# Minibinder variants against the DNA/RNA-binding protein Alba

The target was the DNA/RNA-binding protein Alba from Methanococcus maripaludis.

Target sequence: MDNIVYVGNKGVMNYVLAVITQFNSENAQEVIVKARGKAISRAVDVEEMVTKRFMPEVKIKEINLGTDHIQGEDGKSINVSTIEIILFK

Starting minibinder: SEEEELEKRLKEFYEEFKKTTPERAATIAKYMIKILRYFLDKEELTDDEKEDMKDLINDLGVIGKLYGNKEVLEKYKELKKKLVERGIVKPNQ

Backbone model:
């Protein structure tokens, strides 16, 4: 069961609809919204549009913040902020 | 691998879409309509928002025609007219 929506650089509407679609699939109780780096702001926008406007019955269960430690092509370590927003109904 | 995982997720999405019912399609269409109205009420729209609205109105039309849903088709025609008036889509799209 893959209930994860990865938020990238497309418009907010794409991810809002993806979350809504997942909640309207059979037996869906949770959807996880994931993002890294500058996409984190968009992930919060997505969550707010879902929970405050389009599906007010959906609530935030948990928000997990983190850091990915990625070694770049030049051998330098880079740190990328992460978010995981668990939505439930 | 990442490529194998991506291919698996795409196959699962396609299979889920093929199994949808007229009732589920109508529910998704109602949300598409709400999203379109929300963005149409905004005074300023970004280029990304305009492109998303173009895609969304096309998908709404396809759903209405595929399932023969008169209510969805009526809303599709109404909303498309508004998108044309806003210069977001061309009349023949």
């Amino acid at each position: 069961m893959d209930n994860i929506v990865y938020v990238g650089n497309k418009g907010v509407m794409n991810y809002v609809l993806a979350v809504i679609t997942q909640f309207n699939s059979e037996n869906a109780q949770e959807v996880i919204v994931k993002a890294r780096g500058k996409a984190i702001s968009r992930a919060v926008d997505v969550e707010e549009m879902v929970t405050k406007r389009f599906m007010p019955e959906v609530k935030i269960k948990e928000i997990n913040l983190g850091t990915d430690h990625i070694q770049g092509e030049d051998g330098k370590s880079i740190n990328v902020s992460t978010i995981e927003i668990i939505l439930f109904k | 691998s990442e490529e194998e995982e991506l291919e698996k997720r795409l196959k699962e999405f396609y299979e889920e879409f093929k199994k949808t019912t007229p009732e589920r399609a109508a529910t998704i269409a109602k949300y598409m309509i709400k999203i379109l109205r929300y963005f149409l009420d905004k005074e300023e729209l970004t280029d990304d928002e305009k492109e998303d609205m173009k895609d969304l109105i096309n998908d709404l039309g396809v759903i209405g025609k595929l399932y023969g849903n008169k209510e969805v088709l009526e809303k599709y025609k109404e909303l498309k007219k508004k998108l044309v008036e806003r210069g977001i889509v061309k009349p023949n799209q």

All structures and binding effects described here were computed rather than measured, so however reasonable they look, they remain predictions.

## Round 1: R24Q

Arg24, in the binder's second helix, lay against target Asn24 and Ser25 and hydrogen-bonded to the target backbone at Thr21 and Asn24. R24Q left computed binding about the same, so the starting design remained the reference, the best design so far and the basis for the next round.

Glutamine bonded to the backbone of target Ser25 instead, and binder Thr27 settled against target Asn24. One polar arrangement apparently substituted for another.

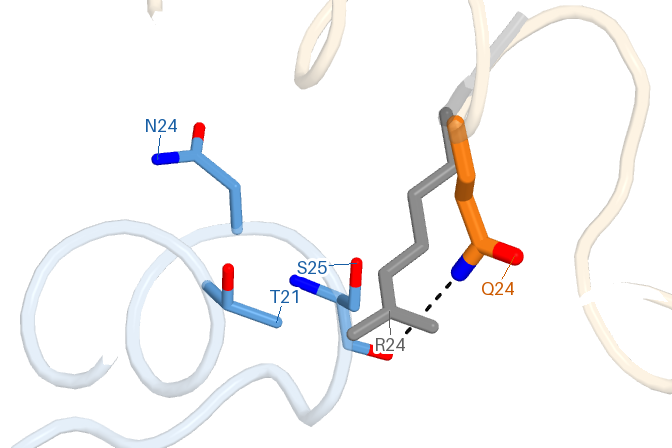
R24Q beside target Thr21, Asn24 and Ser25, with the old side chain gray, the new one orange and the target's residues blue. Each close-up shows one of several predicted models, with close polar atoms joined by dashes; a bond that most other predictions lack is treated as absent in the text.

## Round 2: E5N+I35V+F39Y+D52Y

In helix 2, binder Ile35 touched target Met13 and Phe54, and Phe39 touched target Met13 and Met49. In helix 3, Asp52 rested on target Gly11 and Met13 and hydrogen-bonded to Asn14. Glu5, in helix 1, had no lasting target contact.

The combination brought a large predicted loss and was dropped. The binder could no longer be placed reliably on the target. A smaller side chain at 35, an added hydroxyl at 39 or a bulky ring at 52 could each have disturbed the fit around target Met13.

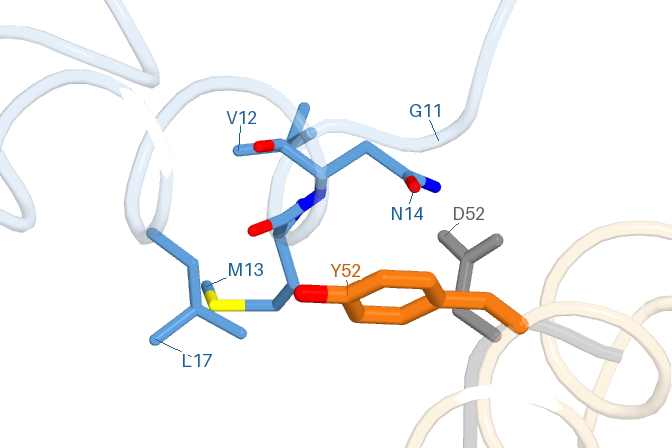
D52Y with target Gly11, Val12, Met13, Asn14 and Leu17.

## Round 3: E5K+T27Q

Binder Glu5 had no regular partner on the target, while Thr27, in helix 2, only grazed target Asn24. Computed binding probably went down, and the reference stayed.

Lys5 and Gln27 engaged the target no more than their predecessors. Binder Met53 lost target Met13, but binder Arg24 reached target Glu26 and Asp52 gained a bond to the target backbone. These mixed shifts offered no clear explanation.

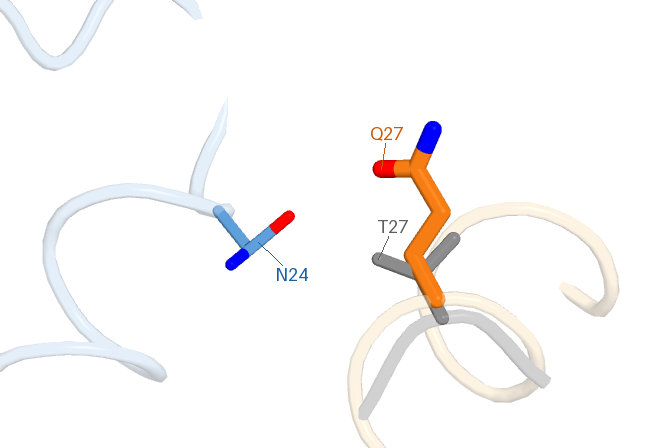
T27Q next to target Asn24.

## Round 4: E49W

Glu49, in the binder's third helix, made only glancing contact with target Met13. Tryptophan produced no appreciable change in predicted binding and was not kept.

The new ring did lie against Met13, and binder Asp52 gained bonds to the backbone of target Val12 and Met13. However, binder Tyr38 lost target Met49, so the changes may have offset each other.

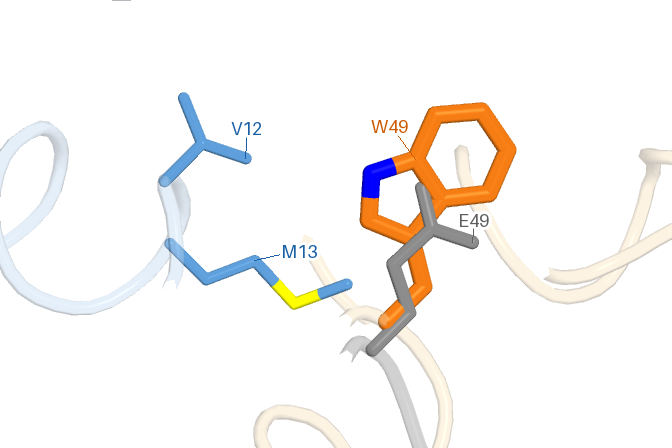
E49W with target Val12 and Met13.

## Round 5: Y31A

Binder Tyr31 projected from helix 2 onto a hydrophobic patch formed by target Ile20, Phe54 and Met55. With alanine there, computed binding fell steeply, and the mutation was discarded.

No dependable bound arrangement emerged. Because this mutation came alone, the loss could be assigned to position 31. A methyl group was presumably far too small to cover the patch that the ring had shielded from water.

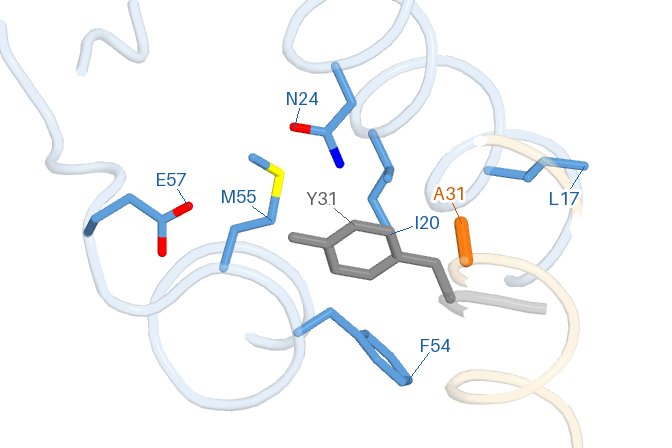
Y31A among target Leu17, Ile20, Asn24, Phe54 and Met55.

## Round 6: T20Y+M32I

Binder Thr20, in the loop before helix 2, had no persistent target contact, while Met32, within that helix, leaned on target Leu17. The pair gave a predicted gain and became the reference.

Tyr20 reached target Thr21, and Ile32 kept the Leu17 contact. Binder Tyr38 gained target Met13 and binder Asp52 bonded to the backbone of target Val12 and Met13, although binder Phe39 and Met53 lost contacts. The longer reach of tyrosine or the lower flexibility of isoleucine may have helped, but neither was tested alone.

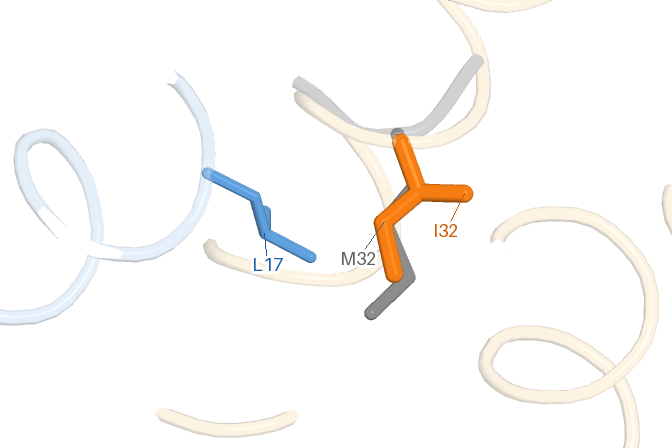
M32I beside target Leu17.

## Round 7: R24Q+K34E+I35L+F39L

All four positions lay in the binder's second helix. Arg24 touched target Asn24 and Ser25, Lys34 touched target Phe54, Ile35 spanned target Met13 and Phe54, and Phe39 met target Met13. Computed binding went up, and all four mutations entered the reference.

Gln24 bonded to the backbone of target Ser25. Leu35 lay on target Leu17 and Phe54, while Glu34 and Leu39 kept their predecessors' partners. Binder Tyr20, Thr27 and Asp48 gained target Ser25, Asn24 and Gly11, respectively, and binder Arg9 no longer sat close to target Lys10. A better hydrophobic fit and less repulsion between positive charges were both plausible contributors.

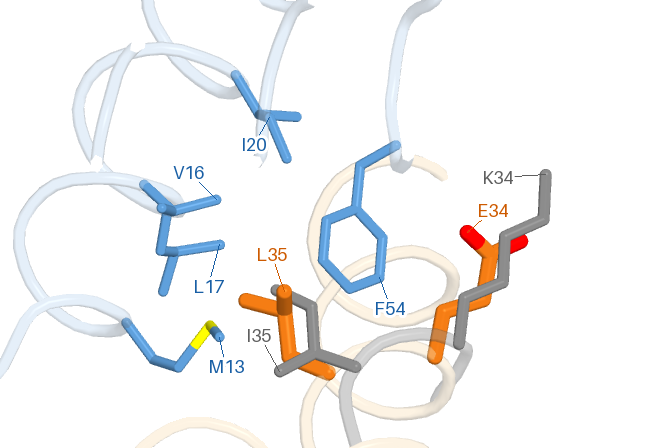
I35L+K34E with target Met13, Val16, Leu17, Ile20 and Phe54.

## Round 8: Y31L+I32V

Binder Tyr31 covered target Ile20 and Met55, and its neighbor Ile32 touched target Leu17. A large predicted loss followed, leaving the reference unchanged.

Leu31 retained only Ile20, while Val32 still reached Leu17. Binder Tyr20, Gln24 and Thr27 also lost contacts around target Asn24 and Ser25. Shrinking adjacent side chains may have altered how the helix sat, even though both remained hydrophobic.

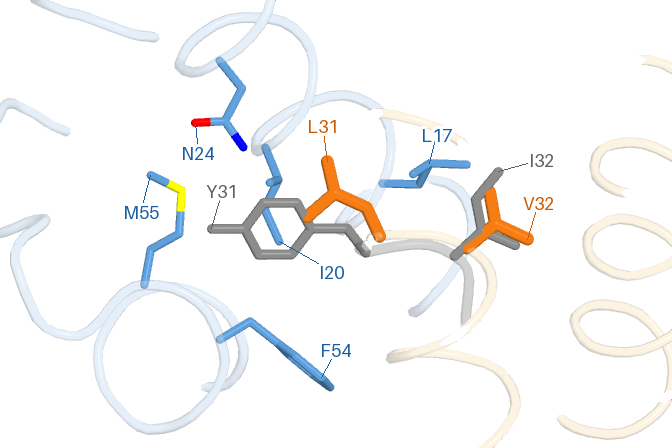
Y31L+I32V facing target Leu17, Ile20, Asn24, Phe54 and Met55.

## Round 9: Q24L+D48H

Binder Gln24 hydrogen-bonded to the backbone of target Ser25. Asp48, in helix 3, rested on target Gly11 and formed a salt bridge with target Arg42. Predicted binding held level, and neither mutation was retained.

Leu24 lay against target Asn24 and Ser25 without the hydrogen bond. His48 kept Gly11 and exchanged the salt bridge for a bond to the backbone of target Asn9. The new contacts seemingly made up for the old.

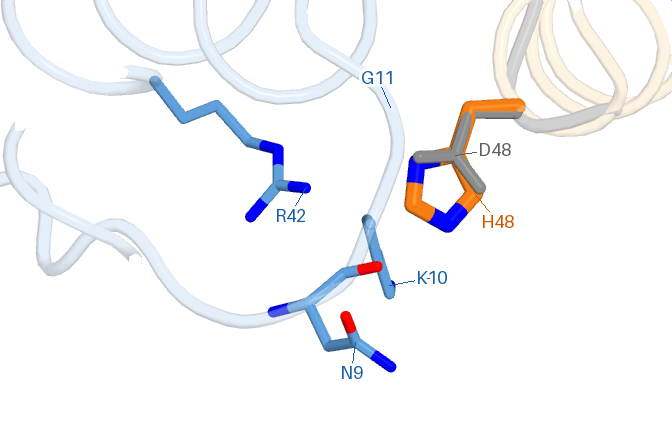
D48H with target Asn9, Lys10, Gly11 and Arg42.

## Round 10: D59R

Asp59, in the binder's third helix, only brushed target Leu17. Computed binding went up slightly with arginine, and D59R joined the reference.

Arg59 merely skimmed target Asn14 and Leu17, while hydrogen bonds from binder Asp52 to target Gly11 and from binder Asp55 to target Asn14 disappeared. The contacts did not account for this small gain.

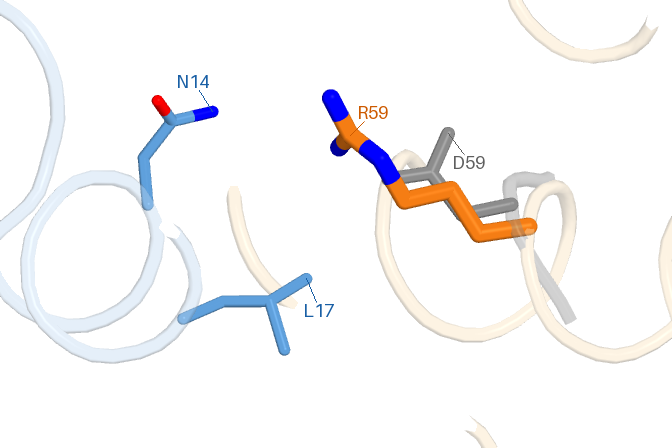
D59R near target Asn14 and Leu17.

## Round 11: Q24K+T27E+Y31M+D48L

Binder Gln24 and Thr27 touched target Ser25 and Asn24, respectively. Tyr31 covered target Ile20, Asn24 and Met55, and Asp48 met target Gly11 and Arg42. The set gave neither a clear predicted gain nor a loss, so the reference stood.

Lys24 kept the backbone bond to Ser25, whereas Glu27 and Leu48 made only faint contact. Met31 still lay on target Ile20 and Asn24, suggesting that a long, flexible hydrophobic chain could stand in for the ring. The salt bridge to Arg42 again looked dispensable.

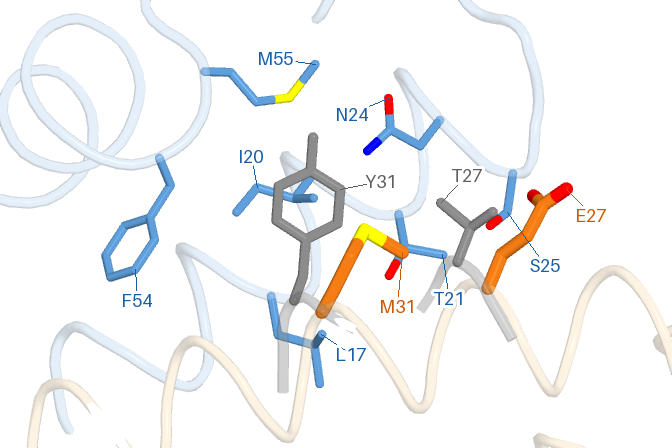
Y31M+T27E with target Ile20, Asn24, Ser25, Phe54 and Met55.

## Round 12: Y20S+D48H

Binder Tyr20 lay across target Thr21 and Ser25 and hydrogen-bonded to Glu26, while binder Asp48 engaged target Gly11 and Arg42. Computed binding scarcely moved, and the pair was set aside.

Ser20 had no lasting hold on the target, and the salt bridge from binder Lys19 to target Glu26 disappeared. His48 spread along target Asn9, Lys10 and Gly11, bonding to the Asn9 backbone. Either histidine compensated, or Tyr20 contributed less than its contacts suggested.

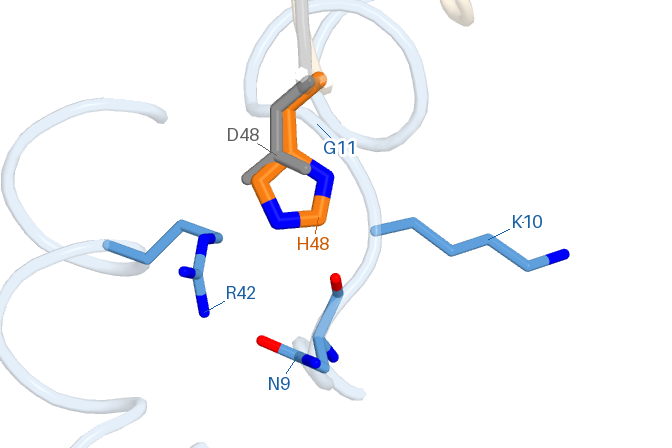
D48H alongside target Asn9, Lys10, Gly11 and Arg42.

## Round 13: Y31L+I32A+L35M+D52E

Binder Tyr31 touched target Ile20, Asn24 and Met55, Ile32 touched target Leu17, and Leu35 bridged target Leu17 and Phe54. Asp52 sat against target Gly11 and Met13, bonding to the backbone of Val12 and Met13. Computed binding went down sharply, and nothing was carried forward.

Ala32 no longer held Leu17, although Leu31 and Met35 both reached it and other hydrophobic target residues. Glu52 preserved the aspartate's contacts, while binder Lys19 and Tyr20 lost their links to target Glu26. As in round 8, leucine at 31 accompanied a smaller residue at 32, making that pairing a likely but unproven cause.

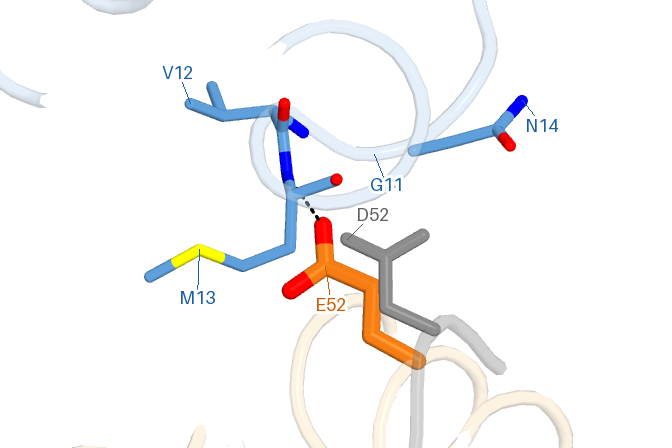
D52E with target Gly11, Val12, Met13 and Asn14.

## Round 14: D48N

Binder Asp48, which touched target Gly11 and paired with target Arg42, was replaced by its neutral amide counterpart. Predicted binding was essentially unchanged, and the reference kept aspartate.

Asn48 stayed on Gly11 and bonded to the backbone of target Asn9, while binder Asp52 regained its bond to the Gly11 backbone. This single mutation indicated that the charge at 48 was unnecessary, perhaps because hydrogen bonds could replace the salt bridge.

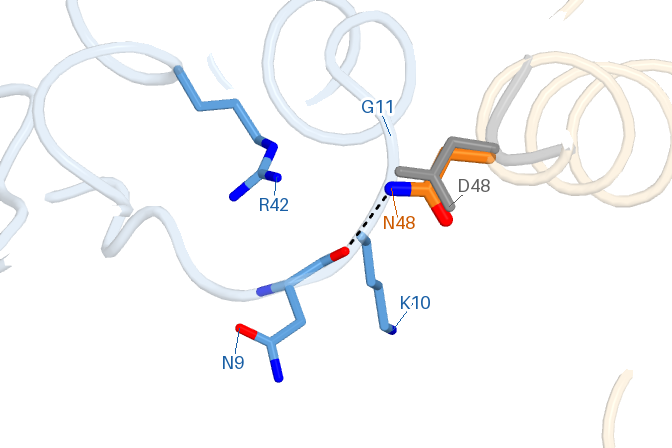
D48N beside target Asn9, Lys10, Gly11 and Arg42.

## Round 15: Y20W+Y31F+I33L+L35M

Binder Tyr20 met target Thr21, Ser25 and Glu26, and Tyr31 met target Ile20, Asn24 and Met55. Leu35 lay on target Leu17 and Phe54, while Ile33 had no consistent target partner. In computed binding the variant roughly matched the reference and did not replace it.

Trp20 kept only Ser25, and Leu33 stayed out of contact. Phe31 covered target Ile20, Phe54 and Met55, while Met35 added target Met13 and Val16. These conservative mutations probably preserved the hydrophobic face, and their tolerance made L35M a less likely culprit in round 13.

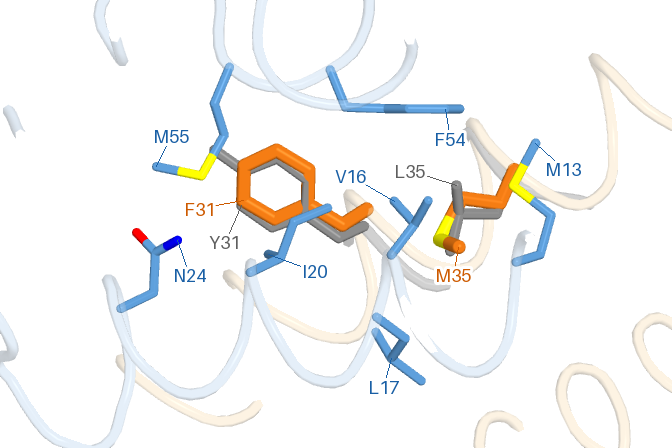
L35M+Y31F among target Met13, Val16, Leu17, Ile20, Phe54 and Met55.

## Round 16: E34W+D48S+D52W+D55S

Binder Glu34 leaned on target Phe54. In helix 3, Asp48 met target Gly11 and Arg42, Asp52 bonded to the backbone of target Val12 and Met13, and Asp55 grazed target Asn14. The result was a large predicted loss, and the set was dropped.

The binder's placement became too uncertain for new contacts to be trusted. Tryptophan at 52 was a reasonable suspect, since it is bulky and cannot accept backbone hydrogen bonds as a carboxylate does. Round 2 had also put a ring there, but both rounds included other mutations.

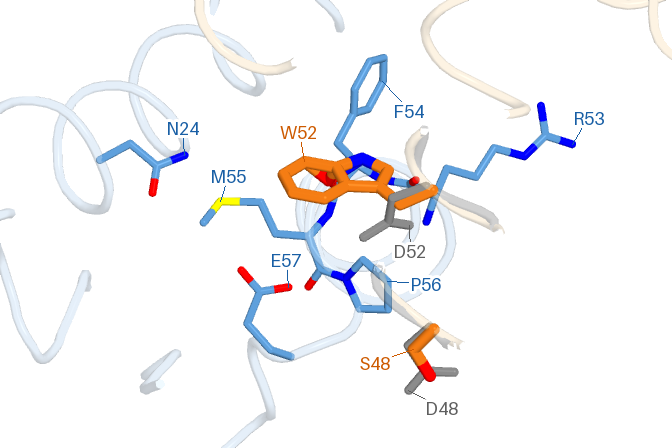
D52W+D48S, with the old binder superimposed on the new pose, and target Asn24, Arg53, Phe54, Met55, Pro56 and Glu57.

## Round 17: Y31F+L45Y

Binder Tyr31 rested on target Ile20, Asn24 and Met55, whereas Leu45, in the loop before helix 3, made no sustained target contact. Computed binding stayed about where it was, and the reference was retained.

Phe31 kept the same partners, and Tyr45 found none. The ring at 31 therefore seemed to matter more than its hydroxyl.

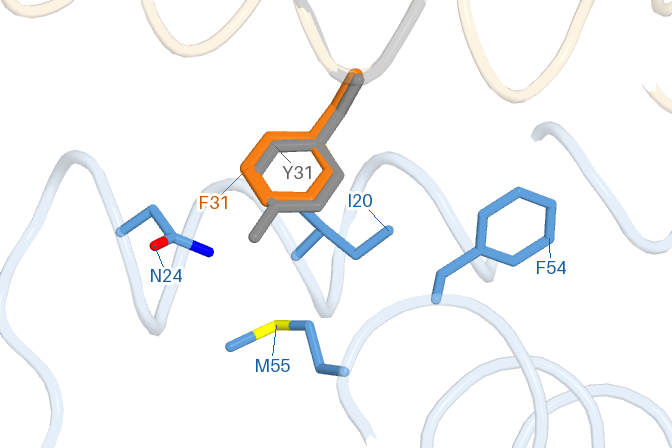
Y31F with target Ile20, Asn24, Phe54 and Met55.

## Round 18: Y31A+E34P+L35I+K50I

Binder Tyr31 covered target Ile20, Asn24 and Met55. Glu34 and Leu35 both touched target Phe54, with Leu35 also on target Leu17, while Lys50 in helix 3 had no stable target contact. Computed binding went down, and the mutations were not kept.

Ala31 only brushed target Leu17 and Ile20, and Pro34 hardly reached Phe54. Ile35 touched target Met13, Leu17 and Phe54, and Ile50 remained uninvolved. Removing the ring probably contributed, given round 5, and proline may have strained helix 2 by breaking its backbone hydrogen bonding.

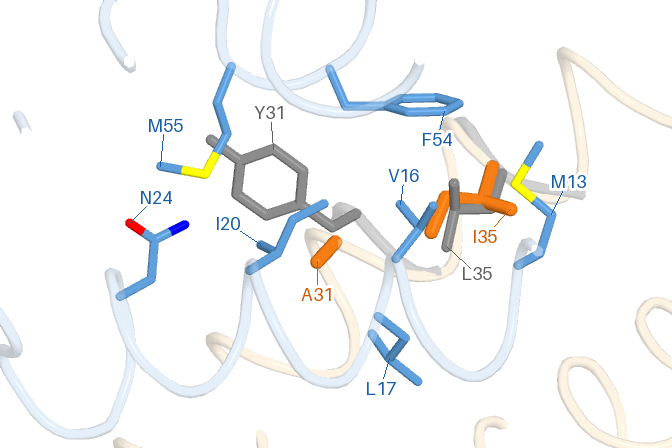
L35I+Y31A facing target Met13, Leu17, Ile20, Phe54 and Met55.

## Round 19: Y31F+G87A

Binder Tyr31 lay against target Ile20, Asn24 and Met55, and Gly87, in a loop near the binder's C terminus, had no regular target partner. The pair was neutral for predicted binding and was not adopted.

Phe31 kept Ile20 and Asn24 but not Met55, and Ala87 gained no contact. Binder Thr27 and Glu34 lost target Asn24 and Phe54, respectively. With a ring still covering Ile20, these neighboring contacts appeared expendable.

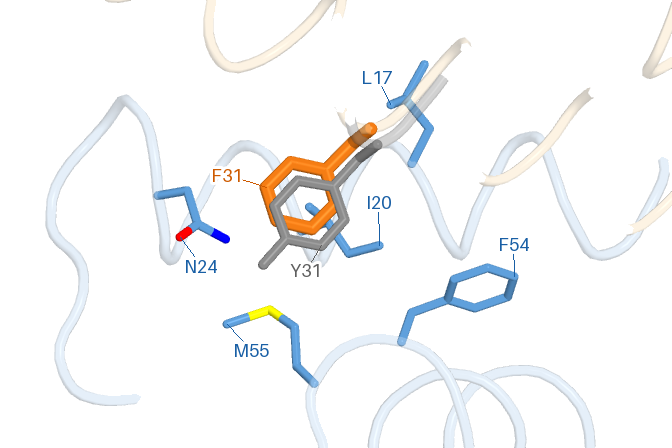
Y31F beside target Leu17, Ile20, Asn24, Phe54 and Met55.

## The resulting design

The best design overall was the reference established in round 10, carrying T20Y+R24Q+M32I+K34E+I35L+F39L+D59R. It showed a large predicted gain over the start, and its interface was modelled with confidence.

Final sequence: SEEEELEKRLKEFYEEFKKYTPEQAATIAKYIIELLRYLLDKEELTDDEKEDMKDLINRLGVIGKLYGNKEVLEKYKELKKKLVERGIVKPNQ

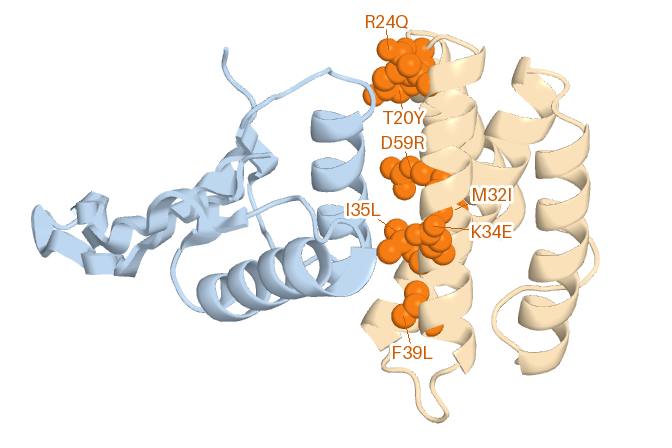
The whole final complex, with the target pale blue, the binder pale orange and side chains that differ from the start as orange spheres.

## What Alba wanted from a binder

The predictions favored a hydrophobic helix face laid across target Met13, Leu17, Ile20 and Phe54. The evidence was clearest at binder position 31, over Ile20, where tyrosine or phenylalanine served and methionine was tolerated in one combination. Beside it, the best design placed Ile32 on target Leu17, Leu35 on target Leu17 and Phe54, and Leu39 on target Met13, though none was tested alone. Methionine also fitted at 35. Binder Tyr38 spanned target Met13, Met49, Arg53 and Phe54 but was never varied.

Among the polar contacts, the predictions favored keeping the compact binder Asp52 against the backbone of target Val12 and Met13. Every replacement came with a large predicted loss, although always alongside other mutations. Binder positions 20, 24 and 48 accepted quite different side chains, and arginine at 59 offered a slight, unexplained advantage.

The predictions argued most directly against alanine at binder position 31. On the less certain evidence of combined mutations, they also disfavored leucine at 31 paired with a smaller residue at 32, a bulky ring at 52, and proline within the contact helix.